Client: My target is the HPr-like protein Crh from Paenibacillus: MEQTYTIQSELGIHVRPAKQIVEAAKKYPACSVFLEKDGKRVSVKSLVNVLTLGAKHGDTVTLITEGEQEAAVQDEIGAIFADIAGNHHAPGAGQ

The starting nanobody is: QVQLQESGGGLVQAGGSLRLSCAASGFTRPIYVMGWYRQAPGKEREFVAAIEDDGNTEYADSVKGRFTISRDNAKNTVYLQMNSLKPEDTAVYYCAAITDGGSGVEFYWGQGTQVTVSS

Folding the sequences together gives this model.
């Protein structure tokens, strides 16, 4: 399964969300989990791999899952992307 | 003014041991990950080992069980204990540091230290 995300966080995929992605992927050893950016594909079961991807604000990344529970993995990691792609909490955002 | 200074490289017989050190200076933010990469002649730089500020470690499969990474957070220094060395471990070993900067993750590299393992 594949799902594409645009990185909305101004920090990109920084250390905290990268750790969350890695921990989520490790729960599912029978599922291959990759992130792809600009033709570079890395396993997300390694923190160094996720950080080395260099995903920044405005970049498009693709989450690739293949194996057992691949849809559940997409949902769990997708929620982490939704957090880092979420709007800034800004009281003046409607202004 | 950020610097990573490697030391401890040298020539060693196969089956021997070396201990690499890397001291970080000039960093104004916490260093989340420190680690080691290596580059053999004619090959790409490859990951060896990393240690997070909370003590979590990662190793390349080729060095698991032989290499041990450790960290002294008070000194911003990382160590690589290399045991049971093989000729294929011959490379320039580069220290790496990963920190959060104002605009995201930043990577820093040392100048490298040569490790040569003779058969």

How does it sit?

Consultant: Numbering each chain sequentially, CDR1's Tyr32 rests on target Val15. In CDR2, Glu52 and Asp54 form salt bridges with target Lys19, and Glu58 hydrogen-bonds to target Ser46. CDR3's Ile98, Val105 and Phe107 gather around target Leu51. All structures and binding effects here are computed predictions, not laboratory measurements.

Client: What does Y32M+E58N+G104V do?

Consultant: Tyr32 and Glu58 contact target Val15 and Ser46, while Gly104 grazes target Leu11. This variant is predicted to bind much more weakly than the start, our baseline. It has no reliable placement, and no single replacement can be blamed.

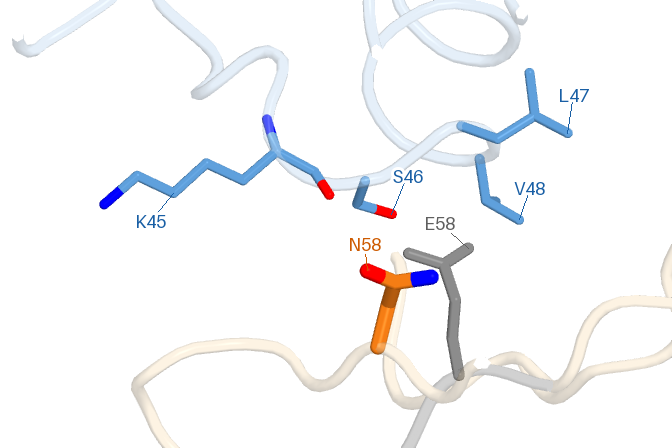
E58N near target Lys45 to Val48, with the old side chain gray, the new orange and target residues blue. Throughout, dashed lines are the polar contacts of just the one model drawn; only those that persist from model to model count as bonds in the text.

Client: And E52D?

Consultant: Glu52 pairs with target Lys19 and leans on target Leu47. Predicted binding is about unchanged, so the baseline stays. The shorter aspartate scarcely reaches either, suggesting those contacts are dispensable here.

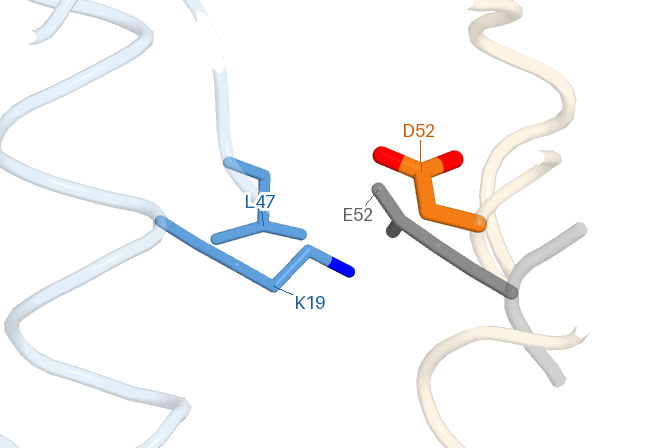
E52D beside target Lys19 and Leu47.

Client: What about Y32H+E58Y+I98V?

Consultant: The original residues meet target Val15, Ser46 and Leu51, respectively. The combination is predicted to bind more weakly. Its position is too uncertain for contacts to explain why.

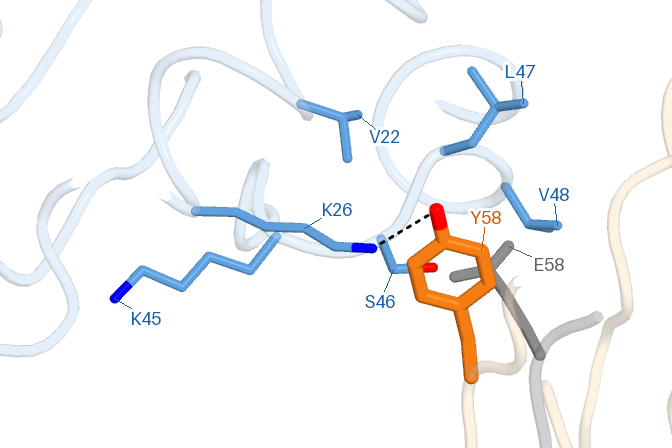
E58Y with target residues including Ser46, Leu47 and Val48.

Client: How does S103N fare?

Consultant: Ser103 brushes target Glu10 and Leu11. The variant is predicted to bind about as tightly as the baseline and is not kept. Asn103 only skims target Leu11, apparently adding little.

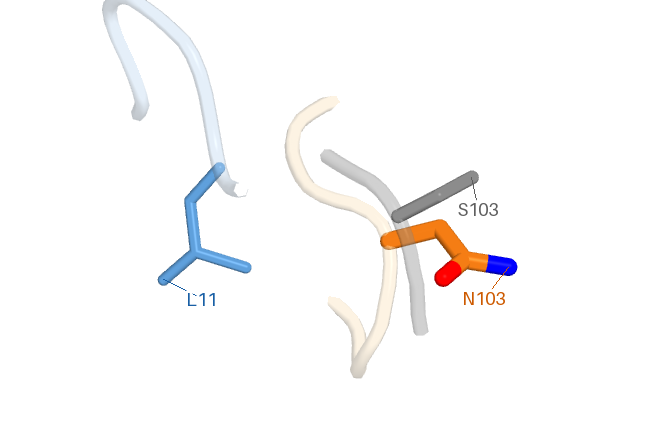
S103N beside target Leu11.

Client: And V105F?

Consultant: Val105 nestles against target His14 and Leu51. With phenylalanine, the nanobody is predicted to bind far more weakly. No dependable pose emerges; the ring may be too large for that space.

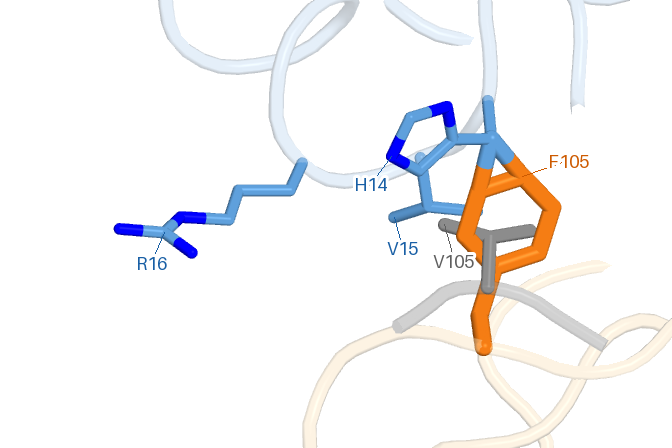
V105F near target His14, Val15 and Arg16, with the old binder overlaid on the new pose.

Client: What happens with S103N+E106D+F107W?

Consultant: Ser103 grazes target Glu10 and Leu11, Glu106 has no lasting contact, and Phe107 covers target Leu51 and Thr52. This variant is predicted to bind more tightly and becomes the baseline.

Trp107 covers the same pair, and Asp106 stays unengaged. Asn103 now lies against target Lys56 and His57, hydrogen-bonding to the latter's backbone. Binder Asp100 gains packing on target His14, and Gly104 forms a backbone-to-backbone hydrogen bond with target Leu11. Since S103N alone changes little, one or both companions may help reseat CDR3.

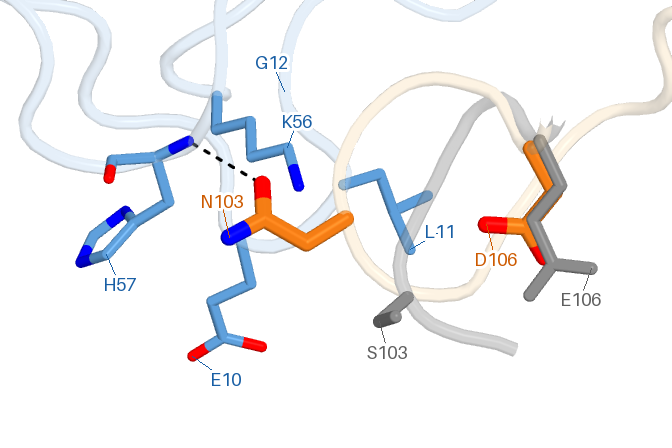
S103N+E106D with target Glu10 to Gly12, Lys56 and His57.

Client: From there, what does N103Y do?

Consultant: Asn103 holds target Lys56 and His57. The tyrosine variant is predicted to bind more weakly. Tyr103 merely brushes target Glu10 and Leu11, Asp100 loses its packing on target His14 and its bond to target Val15's backbone, and Gly104 loses its backbone bond. Asparagine plausibly anchors the surrounding loop.

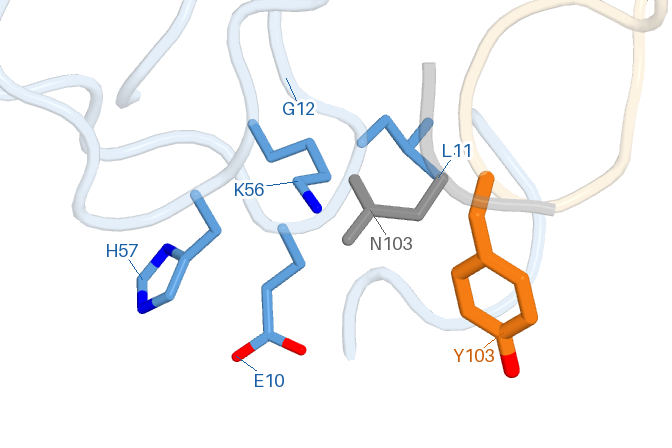
N103Y with target Glu10 to Gly12, Lys56 and His57.

Client: And E52I+D54E+V105N?

Consultant: In this baseline, Glu52 rests on target Leu47, Asp54 hardly reaches target Lys19, and Val105 contacts target His14 and Leu51. Together, these replacements give a variant predicted to bind more weakly. Ile52 keeps the packing and Glu54 gains a salt bridge to target Lys19, but Asn105 only grazes target Gly54, and Asp100 releases target His14 and Val15. The CDR3 losses probably outweigh the gains.

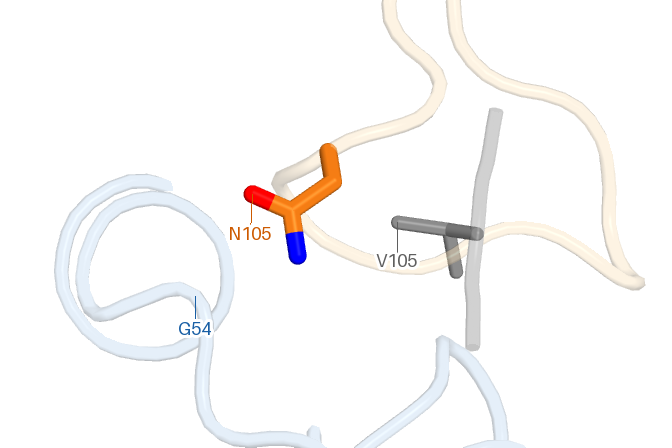
V105N near target Gly54, with the old binder overlaid on the new pose.

Client: What about D100H+N103E+G104F?

Consultant: Asp100 engages target His14 and Val15, Asn103 target Lys56 and His57, and Gly104 target Leu11. This one is predicted to bind much more weakly. It lacks a trustworthy pose, perhaps because several hydrogen-bonding loop positions change together.

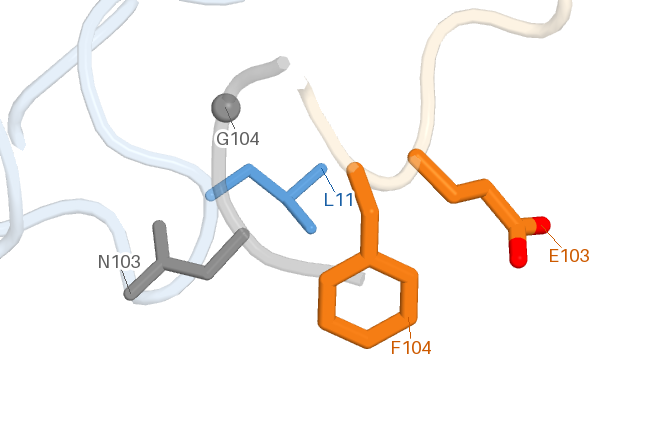
N103E+G104F near target Leu11, with the old binder overlaid on the new pose.

Client: How about V105W?

Consultant: Val105 sits against target His14 and Leu51. Tryptophan yields a nanobody predicted to bind far more weakly. As with phenylalanine, placement is uncertain, again suggesting too little room for a ring.

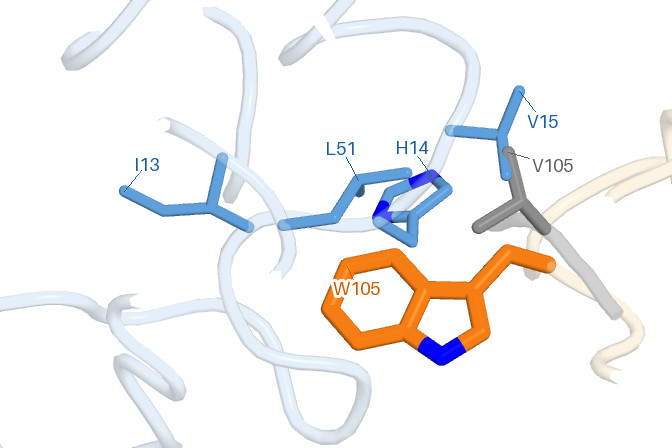
V105W near target Ile13 to Val15 and Leu51, with the old binder overlaid on the new pose.

Client: And D53R+I98Y+W107E?

Consultant: Asp53 pairs with target Lys19, Ile98 touches target Leu51, and Trp107 covers target Leu51 and Thr52. The variant is predicted to bind much more weakly. Without a settled pose, I can only suspect repulsion near the lysine, or crowding and misplaced charge at the leucine.

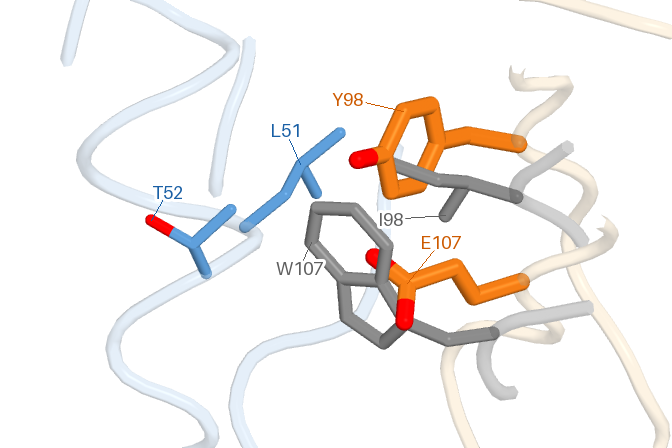
I98Y+W107E beside target Leu51 and Thr52.

Client: What does V33W+D100Y+V105L do?

Consultant: Val33 skims target Leu47 and Leu51, Asp100 meets target His14 and Val15, and Val105 meets target His14 and Leu51. This set is predicted to bind far more weakly. No clear arrangement emerges; every replacement adds bulk, so crowding is plausible.

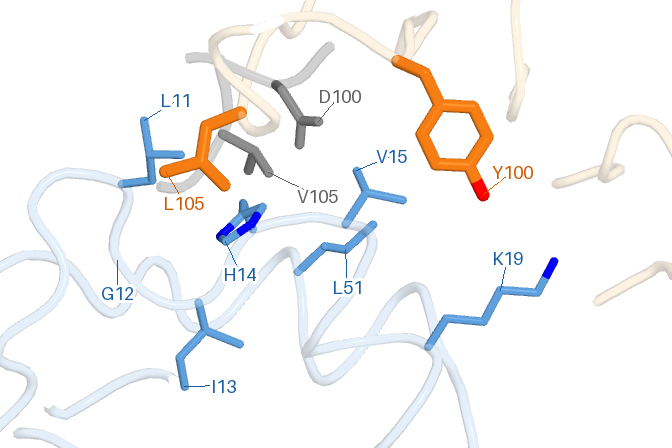
D100Y+V105L with target residues including His14, Val15 and Leu51.

Client: And E58Y+D100F+N103L?

Consultant: The old side chains hydrogen-bond to target Ser46 and the backbones of target Val15 and His57, respectively. Without them, the nanobody is predicted to bind much more weakly. It cannot be placed reliably, possibly because phenylalanine and leucine side chains cannot form such bonds.

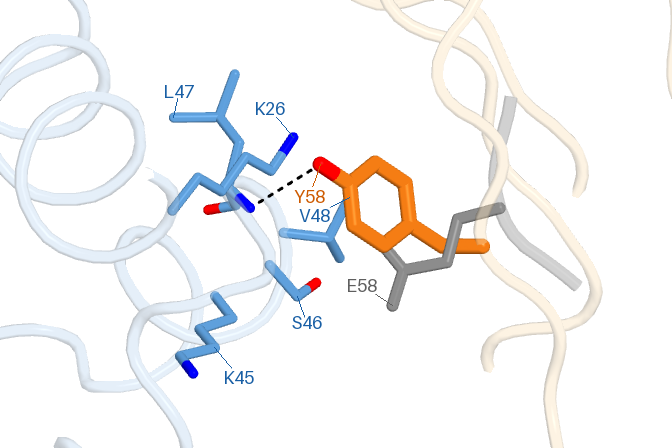
E58Y near target Lys26 and Lys45 to Val48.

Client: What about Y32S?

Consultant: Tyr32 rests on target Val15. The serine variant is predicted to bind much more tightly and becomes the baseline. Ser32 keeps that contact, and Glu52 gains packing on target Lys19, though Asp100 stops packing on target Val15. Removing the ring may let the loops settle better, but these modest shifts do not fully explain the gain.

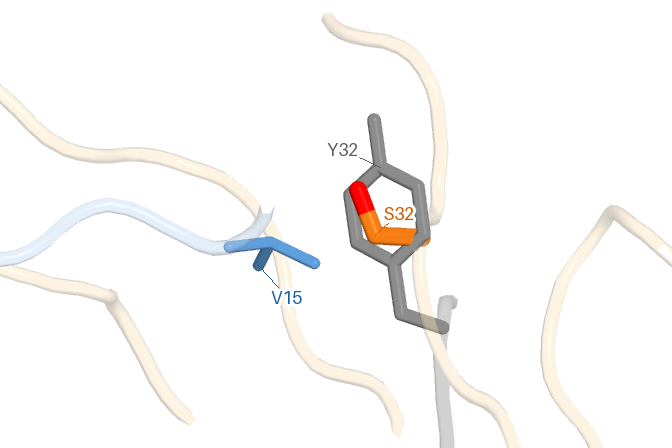
Y32S beside target Val15.

Client: How does R29F fare?

Consultant: Arg29 makes no persistent target contact. The variant is predicted to bind far more weakly. Phe29 makes none either, yet Glu52's packing and Asp54's salt bridge with target Lys19 disappear, as does Gly101's bond to target His14, although Asp100 gains contacts. The effect seems indirect, perhaps through CDR1's shape.

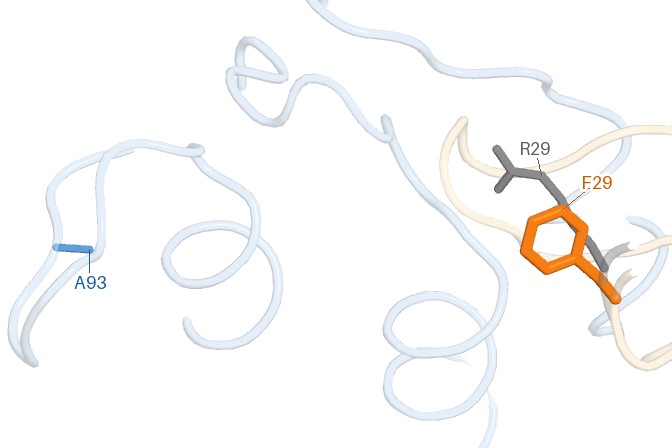
R29F with target Ala93.

Client: And E52F+G101E+N103R?

Consultant: Glu52 contacts target Lys19 and Leu47, Gly101's backbone bonds to target His14, and Asn103 holds target Lys56 and His57. This combination is predicted to bind much more weakly. Phe52 lies on target Leu47 and Val48, with no salt bridge. Glu101 and Arg103 only graze the target's Leu11 loop, and Gly104 loses its backbone bonds. New contacts from binder Glu58 apparently cannot compensate.

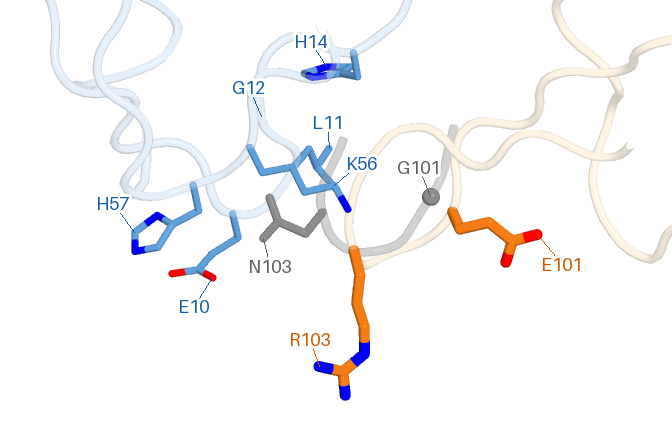
G101E+N103R with target Glu10 to Gly12, His14, Lys56 and His57.

Client: What does N103L do alone?

Consultant: Asn103 lies against target Lys56 and bonds to target His57's backbone. With leucine, the design is predicted to bind far more weakly. Leu103 finds no stable partner, and binder Gly101 and Gly104 lose their backbone bonds. Leucine is similar in size, so the polar amide is probably what matters.

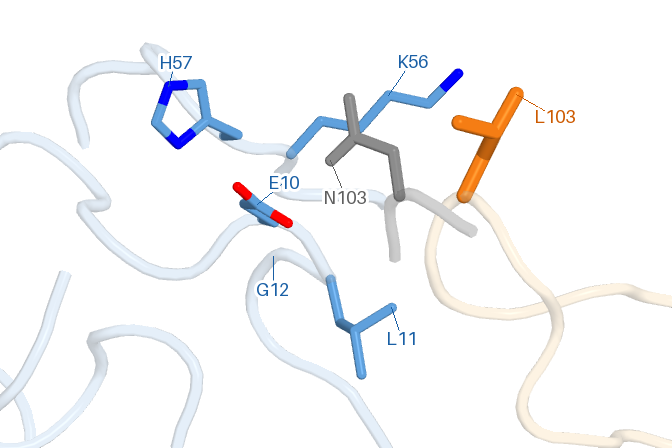
N103L with target Glu10 to Gly12, Lys56 and His57.

Client: Which design is best overall?

Consultant: The one carrying Y32S+S103N+E106D+F107W: QVQLQESGGGLVQAGGSLRLSCAASGFTRPISVMGWYRQAPGKEREFVAAIEDDGNTEYADSVKGRFTISRDNAKNTVYLQMNSLKPEDTAVYYCAAITDGGNGVDWYWGQGTQVTVSS

It is predicted to bind much more tightly than the start, with moderate confidence in the modelled interface.

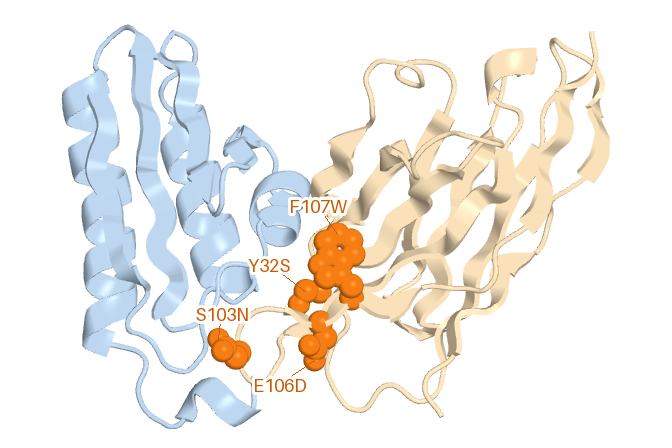
The whole complex, with the target pale blue, the binder pale orange and side chains differing from the start as orange spheres.

Client: So what does this target want from a binder?

Consultant: The predictions favor hydrophobic cover for the target's helical Leu51: Ile98, a compact Val105 and an aromatic at binder position 107, although tryptophan's own contribution is never isolated.

They also favor a CDR3 fastened by hydrogen bonds. Asp100 and Asn103 offer short polar side chains to the backbones of target Val15 and His57, while Gly101 and Gly104 bring their own backbones to the target's Leu11 to His14 loop.

Elsewhere, a small serine at binder position 32 suits target Val15. Acidic Glu52, Asp53 and Asp54 complement target Lys19, Glu58 bonds to target Ser46, and framework Phe47 covers target Val48.

On the binder, the predictions argue against aromatics at 105, leucine or tyrosine at 103, and phenylalanine at 29, despite that position's lack of steady contact. Rings at 100 also look unfavorable, though they appear only alongside other replacements.